A tyrosine near the start of a helix offers both an aromatic face and a hydroxyl group to any protein that approaches this site. It belongs to the target, a tetratricopeptide repeat protein from Burkholderiales, whose sequence here may represent a single domain.

Target sequence: MPTHWPAAQAGDHAGALRDAEALTRAHPTRSAGDWFNLGFLLEAAGRLADAEPAFRRALELDPKLDRAWYGLGLTLIRLHRFDDAVVALRRNTELQPMSPYGWYQLARVHMDRHEPDETLRIIRHLKGFEPKVAAQLERETGLQA

The starting design is a 90-residue minibinder: SDVDFSELDLDEDDSSDEALEDFAWRLHQVVQFLADAGYDETEELRAAVERFLKKKPSAAQLQDVTVSLRSGGPQFNEVADLAKAYLEAL

Predicted structure:
């Protein structure tokens, strides 16, 4: 099976990640956004254990950075640390209560934790402002809110 | 489509680095939802990415969008390749 991957595509991801690592090393307290971008690139590269501290560093600099809470939550889900993922995703939903994506991920984590009553509460909540996302959760979980 | 793409709206007058970096992250959220929910919806996603590309994003912004799209799986590779082509043209 041919497995040749274009070097430019692989190099672009590695180059972006290397630049983000250098930036945060050179300026570790300048910008929560810099640490968030590093966390995002690490998570996308599957370097989950490295992504978590980058997102947490972003949150030390800016605890209201909603996208860093979401990125941390996704990372923790992929690390199978569901208890910690609930904490991060709840903070995301507090900061972005009308965005469905944090609620969607939180509902799914509660299913992974065998907590369908929590998922049902989220589905009921979403019906008030994002009924299509609520319906999607009912379809994929088999729950009826 | 049952999917809400309003998170990917870009103000026609806003080409700031902040807005374009925010787009890449909002795209990641949408792509993760589509992948997890089992959607192959790419036409509306492609249109959103095309509007982003008209803003003449930086190499870093193009790379972030490409990463977001590929992270959702192979069903997003056609749109990811579009963004990558703009990066290669810089």
């Amino acid at each position: 099976m041919p497995t040749h991957w274009p070097a430019a595509q692989a190099g672009d991801h590695a180059g972006a990640l290397r630049d983000a690592e250098a930036l945060t090393r050179a300026h570790p307290t300048r910008s929560a956004g810099d640490w968030f971008n590093l966390g995002f690139l690490l998570e996308a590269a599957g370097r989950l254990a490295d992504a978590e501290p980058a997102f947490r560093r972003a949150l030390e600099l800016d605890p209201k950075l909603d996208r860093a809470w979401y990125g941390l939550g996704l990372t923790l889900i992929r690390l199978h640390r569901f208890d910690d993922a609930v904490v991060a995703l709840r903070r995301n939903t507090e900061l972005q209560p009308m965005s469905p994506y944090g609620w969607y991920q939180l509902a799914r984590v509660h299913m992974d934790r065998h907590e369908p009553d929590e998922t049902l509460r989220i589905i009921r909540h979403l019906k008030g402002f994002e009924p299509k996302v609520a319906a999607q959760l009912e379809r994929e979980t088999g729950l009826q809110a | 489509s049952d999917v809400d793409f309003s998170e990917l709206d870009l103000d026609e007058d806003d080409s700031s680095d902040e807005a374009l970096e925010d787009f890449a992250w909002r795209l990641h959220q949408v792509v993760q939802f589509l992948a997890d929910a089992g959607y192959d919806e790419t036409e509306e996603l492609r249109a959103a990415v095309e509007r982003f590309l008209k803003k003449k994003p930086s190499a870093a912004q193009l790379q972030d969008v490409t990463v977001s799209l590929r992270s959702g799986g192979p069903q997003f590779n056609e749109v990811a390749d579009l963004a990558k082509a703009y990066l290669e043209a810089l």

All structures and effects described here are predictions from a model, untested by experiment.

The tyrosine, target Tyr101, initially meets binder Glu7, Gln29, Val30 and Phe33. The binder's first helix runs across this aromatic surface, while its third lies against target His13, Ala16, Phe40 and Leu41. Each variant is made from, and compared with, the best design so far, called the reference. All mutations are in the binder.

The combination of Asp4 to Trp, Asp22 to Pro and Phe33 to Leu is predicted to reduce affinity greatly. In the reference, loop residue Asp4 lies near target Glu130, Asp22 makes no lasting contact, and Phe33 rests against target Tyr101, Tyr104, Val133 and Gln136. The variant cannot be placed reliably on the target. Proline may disrupt the first helix, and leucine may fill the aromatic site poorly, but their effects cannot be separated. The starting design remains the reference.

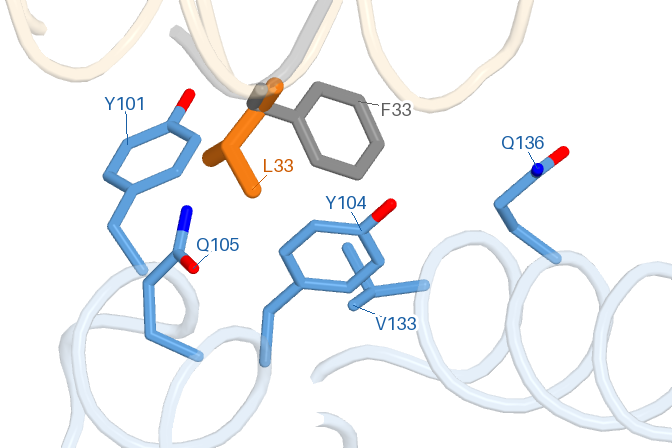
Phe33 to Leu, overlaid on the earlier pose, with the old side chain gray, the new one orange, and target residues including Tyr101 and Tyr104 blue. Only one of the repeated predictions is pictured each time, with dashes for its possible hydrogen bonds; the text goes by what most predictions agree on, which may be fewer bonds.

Bearing Tyr39 to Phe, the binder is expected to bind less strongly. This loop residue keeps its ring against target Gln136 but loses the hydroxyl that hydrogen-bonded to it. New contacts elsewhere, with target Lys132 and Gln9, apparently do not compensate, and tyrosine stays.

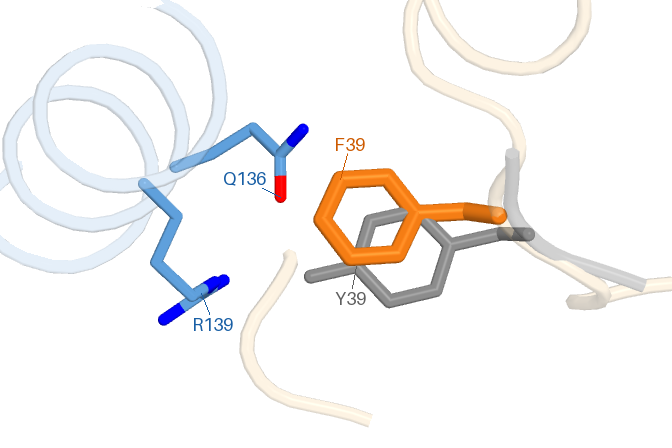
Tyr39 to Phe, beside target Gln136 and Arg139.

As a result of Glu7 to Asp, Phe33 to Tyr and Asp64 to Leu, predicted affinity increases. The shorter acid at loop position 7 moves its hydrogen bond from target Ser99 to Tyr101, although it lies near the like-charged Glu130. Tyr33 keeps the neighbours that phenylalanine had. On the third helix, Leu64 touches target Asn37 and Leu41 as well as Phe40. Replacing a charge with a hydrocarbon beside this hydrophobic patch plausibly helps, but no mutation can be credited alone. All three enter the reference.

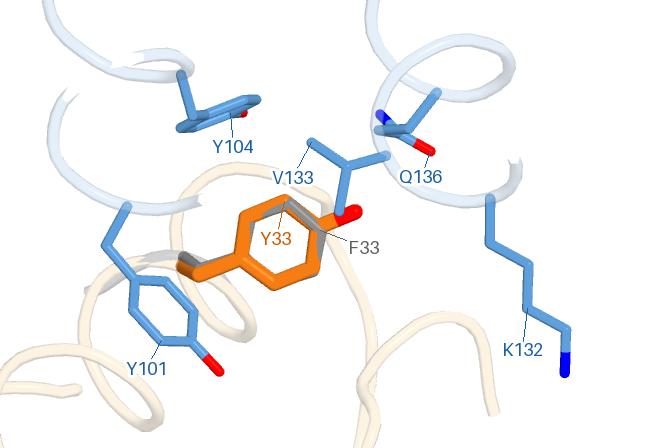
Phe33 to Tyr, among target Tyr101, Tyr104, Val133 and Gln136.

The Trp25 to Asp variant is modelled as about as good a binder as the reference. Tryptophan on the first helix spreads across target Phe36, Arg67 and Tyr70, whereas aspartate meets only Arg67, forming a salt bridge. The charge pair may repay the lost packing. The reference keeps Trp25.

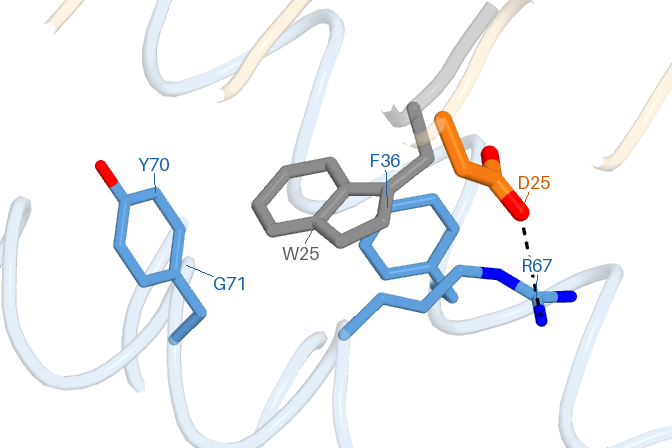
Trp25 to Asp, with target Phe36, Arg67 and Tyr70.

Ser71 to Lys is predicted to enhance affinity. Serine on the third helix only grazes target Ala44. The longer lysine lies against that residue and forms a salt bridge with target Glu43, which seems to outweigh the nearby positive charge of target Arg78. Binder Glu21 also gains a salt bridge with target Arg67. Lys71 is carried forward.

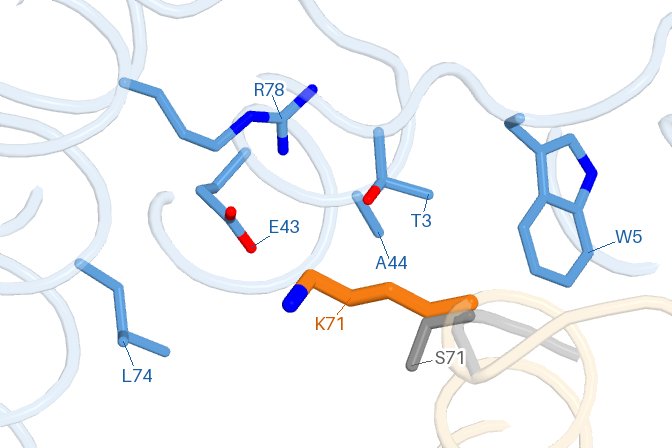
Ser71 to Lys, near target Glu43, Ala44 and Arg78.

With Ala37 to Met, the binder is expected to bind far less strongly. Either side chain touches target Gln136, but other residues of the first helix lose their packing: Gln32 against target Leu74, Tyr33 against Gln136, and Asp36 against Arg108. The bulkier methionine probably wedges this stretch away from the surface. Alanine is retained.

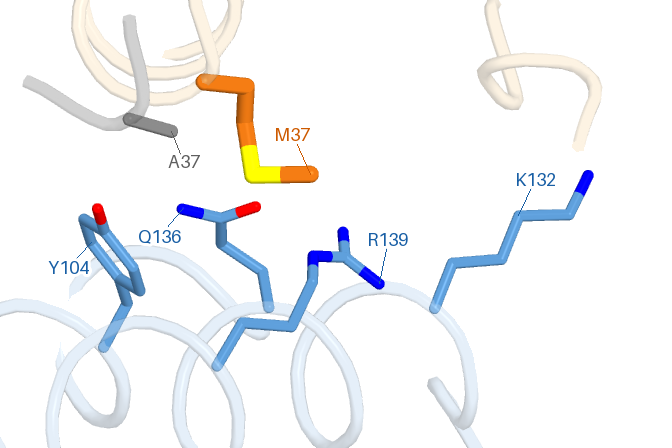
Ala37 to Met, with target Tyr104, Gln136 and Arg139.

As a result of Lys71 to Glu, computed affinity decreases. The reversed charge pairs with target Arg78 and still touches Ala44, but it now faces the negative Glu43. Binder Gln32 also loses contact with target Leu74. Salt bridges are not necessarily interchangeable, and Glu43 appears to be the more useful partner. Lysine stays.

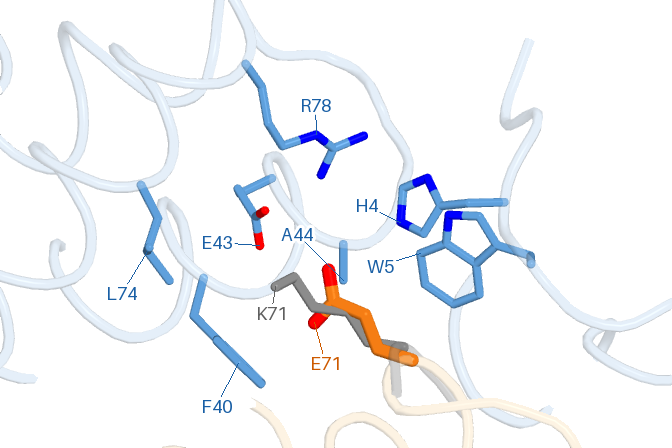
Lys71 to Glu, near target Glu43, Ala44 and Arg78.

Made in the current reference, the Tyr39 to Phe variant is predicted to bind about equally well. Again the hydrogen bond to target Gln136 disappears while the ring stays in contact. The earlier penalty does not recur, which suggests that the hydroxyl's value depends on the rest of the binder. The mutation is not adopted.

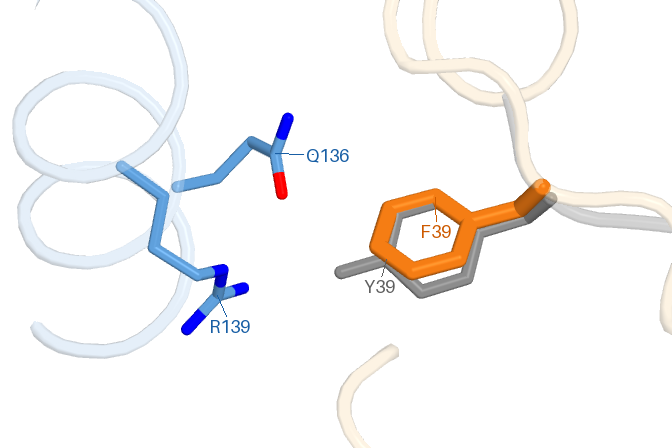
Tyr39 to Phe, with target Gln136 and Arg139.

His28 to Tyr is predicted to preserve affinity. Histidine on the first helix contacts target Phe40, and tyrosine extends to Tyr70 and Leu74 as well. However, the salt bridge between binder Glu21 and target Arg67 is lost, possibly cancelling the broader packing. His28 remains.

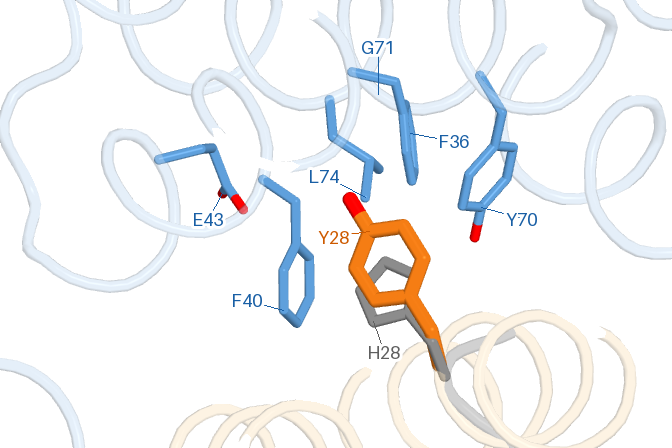
His28 to Tyr, among target Phe40, Tyr70 and Leu74.

Bearing Thr66 to Arg, the binder has essentially unchanged strength of binding in the model. Threonine on the third helix scarcely reaches target Asp12. Arginine lies against it but forms no salt bridge, despite the opposite charges. The reference keeps threonine.

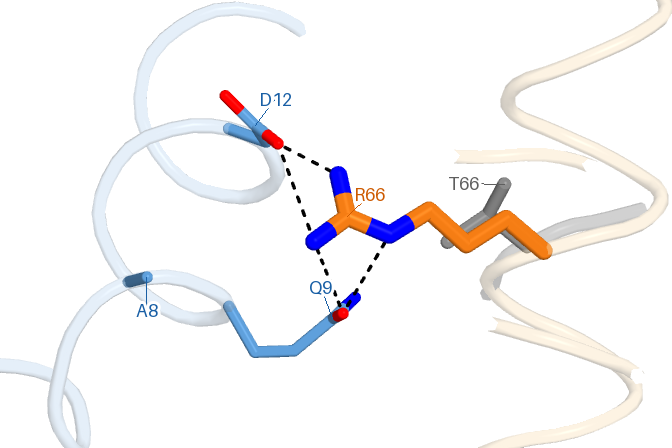
Thr66 to Arg, beside target Ala8, Gln9 and Asp12.

Following Leu27 to Phe, predicted affinity increases. Neither side chain at this first-helix position makes a persistent contact with the target. Binder Asp36 even loses its salt bridge with target Arg108, and Val67 its contact with target Leu41, so the contacts do not explain the gain. Better packing within the binder is one possibility. Phe27 joins the reference.

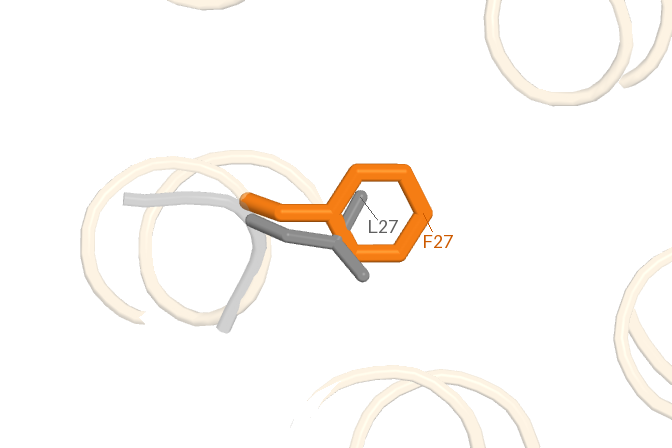
Leu27 to Phe, with no target residue close enough to show.

The Lys71 to Tyr variant is modelled as a far worse binder than the reference. Tyrosine leans on target Arg78 and hydrogen-bonds to it, giving up both the Glu43 salt bridge and the Ala44 contact. As with glutamate, engaging Arg78 seems a poor substitute for pairing with Glu43. Lys71 is kept.

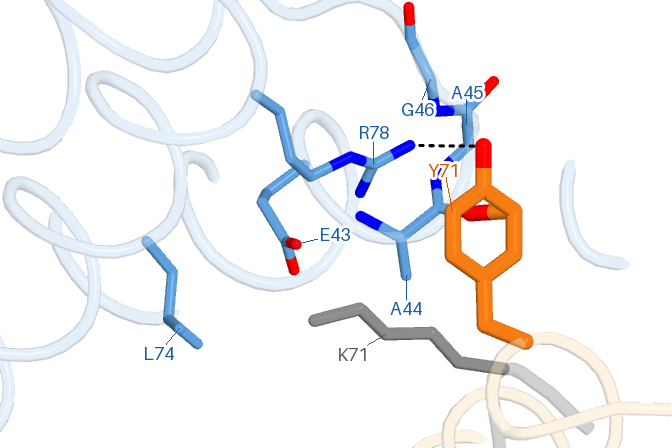
Lys71 to Tyr, near target Glu43, Ala44 and Arg78.

Gln29 to Asp is expected to preserve affinity. Glutamine on the first helix touches target Tyr70 and Tyr101. Aspartate keeps Tyr101 and exchanges Tyr70 for a salt bridge with target Arg67, while binder Trp25 trades target Tyr70 for Phe40. As at position 25, charge pairing may balance lost packing. Gln29 stays.

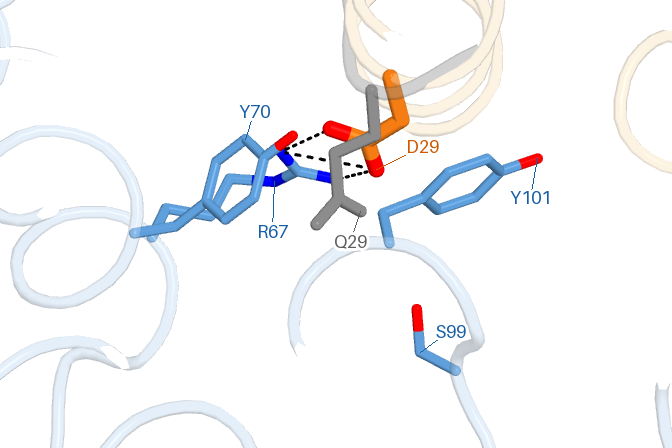
Gln29 to Asp, with target Arg67, Tyr70 and Tyr101.

Carrying Lys84 to Val, the binder is predicted to bind about as strongly as before. On the fourth helix, a salt bridge with target Asp12 gives way to a nonpolar contact with target Ala10. This bridge therefore appears replaceable, but the reference is left unchanged.

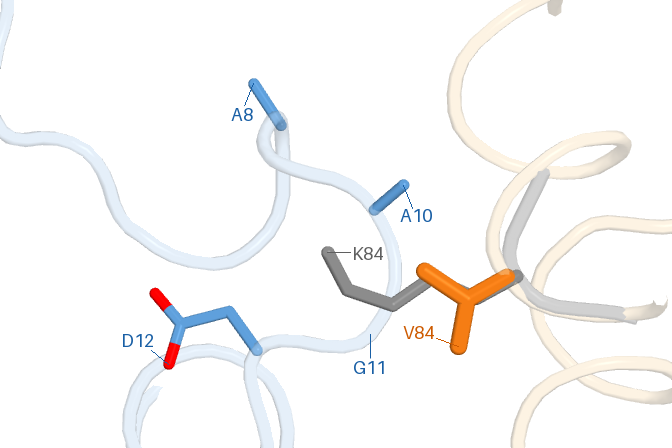
Lys84 to Val, beside target Ala10 and Asp12.

As a result of Val3 to Trp, computed affinity falls. Valine in the amino-terminal loop only brushes target Lys132, whereas tryptophan reaches target Tyr101. The backbone hydrogen bond with Lys132 passes from binder Ser1 to Asp2, and binder Lys84 loses its salt bridge. Rearranging the loop may cost more than the aromatic contact returns. Valine is retained.

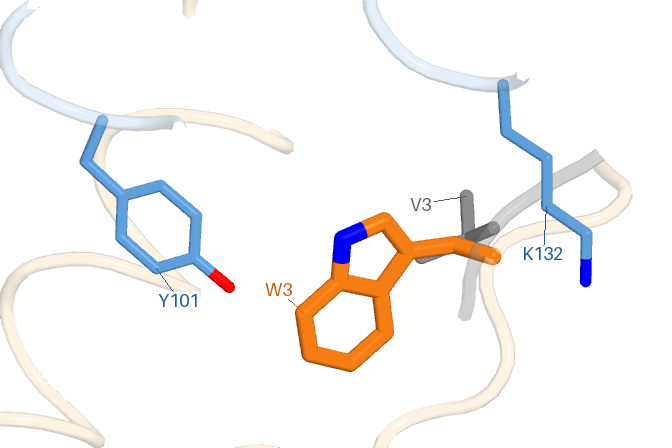
Val3 to Trp, with target Tyr101 and Lys132.

The Leu64 to Ile variant is expected to be about as good a binder as the reference. Both isomers rest on target Phe40, suggesting that this hydrophobic contact tolerates a change in branching. Leu64 remains.

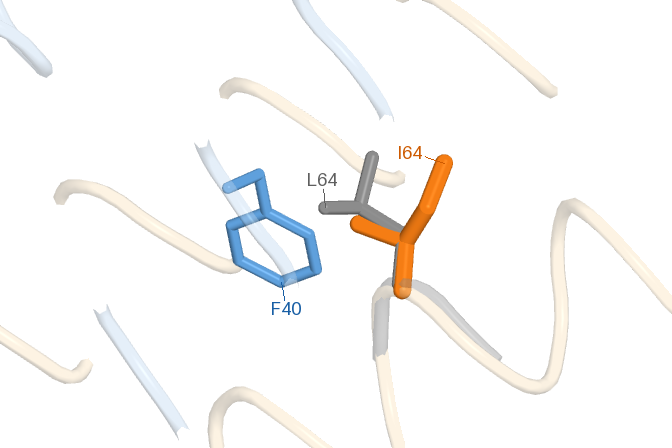
Leu64 to Ile, beside target Phe40.

Asp36 to Leu is predicted to reduce affinity sharply. Aspartate on the first helix touches target Tyr104, hydrogen-bonds to Gln105 and shares a backbone hydrogen bond with Arg108. Leucine meets target Tyr104 and Val133 but makes neither bond. The binder shifts on the target, and its Ser1 and Asp7 lose their hydrogen bonds too. The polar contacts of Asp36 probably help to position the helix, and it is kept.

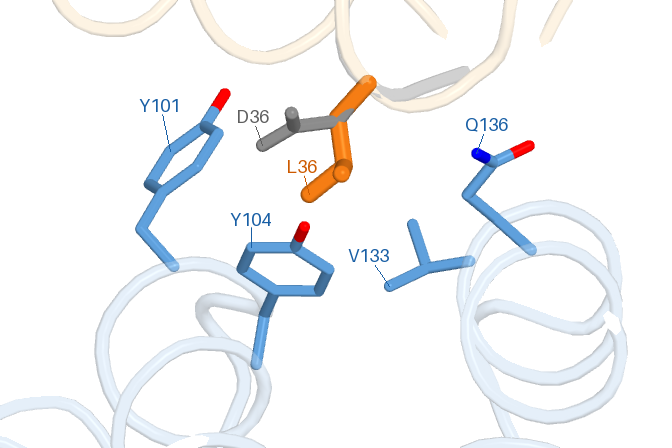
Asp36 to Leu, with the earlier binder overlaid on the new pose, near target Tyr104 and Val133.

Bearing Gln63 to Asn, Val67 to Trp and Arg70 to Asn, the binder is modelled as binding less strongly. All three lie on the third helix. Trp67 adds target Ala16 and Leu41 to valine's contacts with His13 and Phe40, but the shorter Asn63 leaves Ala16, and Asn70 no longer reaches target Gln9. Binder Lys84 also loses its salt bridge. Either lost contacts or added bulk could be responsible, and none of the mutations is adopted.

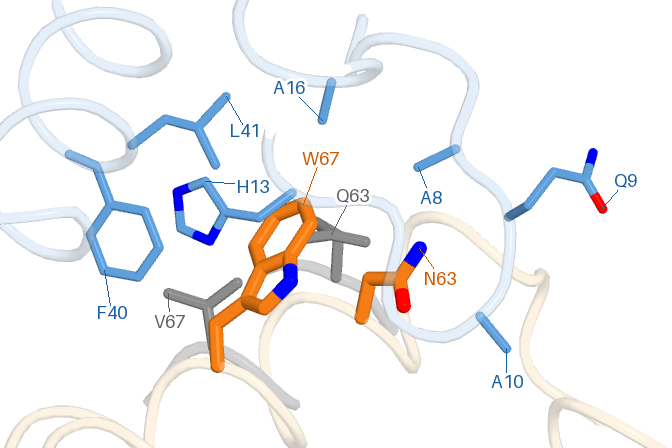
Val67 to Trp and Gln63 to Asn, with target His13, Ala16, Phe40 and Leu41.

With Tyr33 to His, predicted affinity decreases. The smaller, more polar ring keeps target Tyr101 and Tyr104 and hydrogen-bonds to Gln136, but it loses Val133. Gln136 in turn loses its contact with binder Ala37 and its hydrogen bond with binder Tyr39. A larger aromatic ring seems to suit this site better, so tyrosine stays.

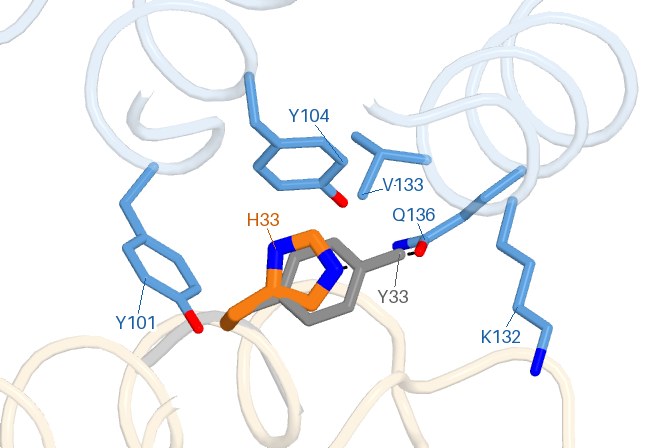
Tyr33 to His, among target Tyr101, Tyr104, Val133 and Gln136.

The best design overall carries Glu7 to Asp, Leu27 to Phe, Phe33 to Tyr, Asp64 to Leu and Ser71 to Lys. It is predicted to bind far better than the starting design, and its interface is modelled with confidence.

Final sequence: SDVDFSDLDLDEDDSSDEALEDFAWRFHQVVQYLADAGYDETEELRAAVERFLKKKPSAAQLQLVTVSLRKGGPQFNEVADLAKAYLEAL

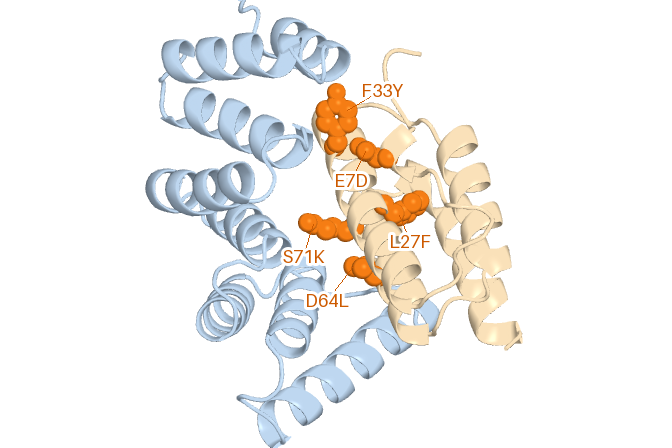
The final complex, with the target pale blue, the binder pale orange and the mutated side chains as orange spheres.

Against this target, the predictions favor an interface carried by the binder's first and third helices. On the first, they favor a large aromatic ring at position 33 against target Tyr101, Tyr104 and Val133, an aspartate at 36 bonded to target Gln105, and a small residue at 37. Phenylalanine is preferred to leucine at 27, although it has no lasting target contact. On the third helix, they favor lysine at 71, paired with target Glu43. Leucine or isoleucine at 64 suits target Phe40, though the gain from leucine is seen only together with Asp7 and Tyr33.

Binder positions 25, 28, 29, 66 and 84 tolerate the alternatives tried, and tyrosine is the safer choice at 39. The predictions disfavor bulk at 3 or 37, histidine at 33, a hydrophobic replacement for Asp36, and side chains at 71 that give up target Glu43 for Arg78.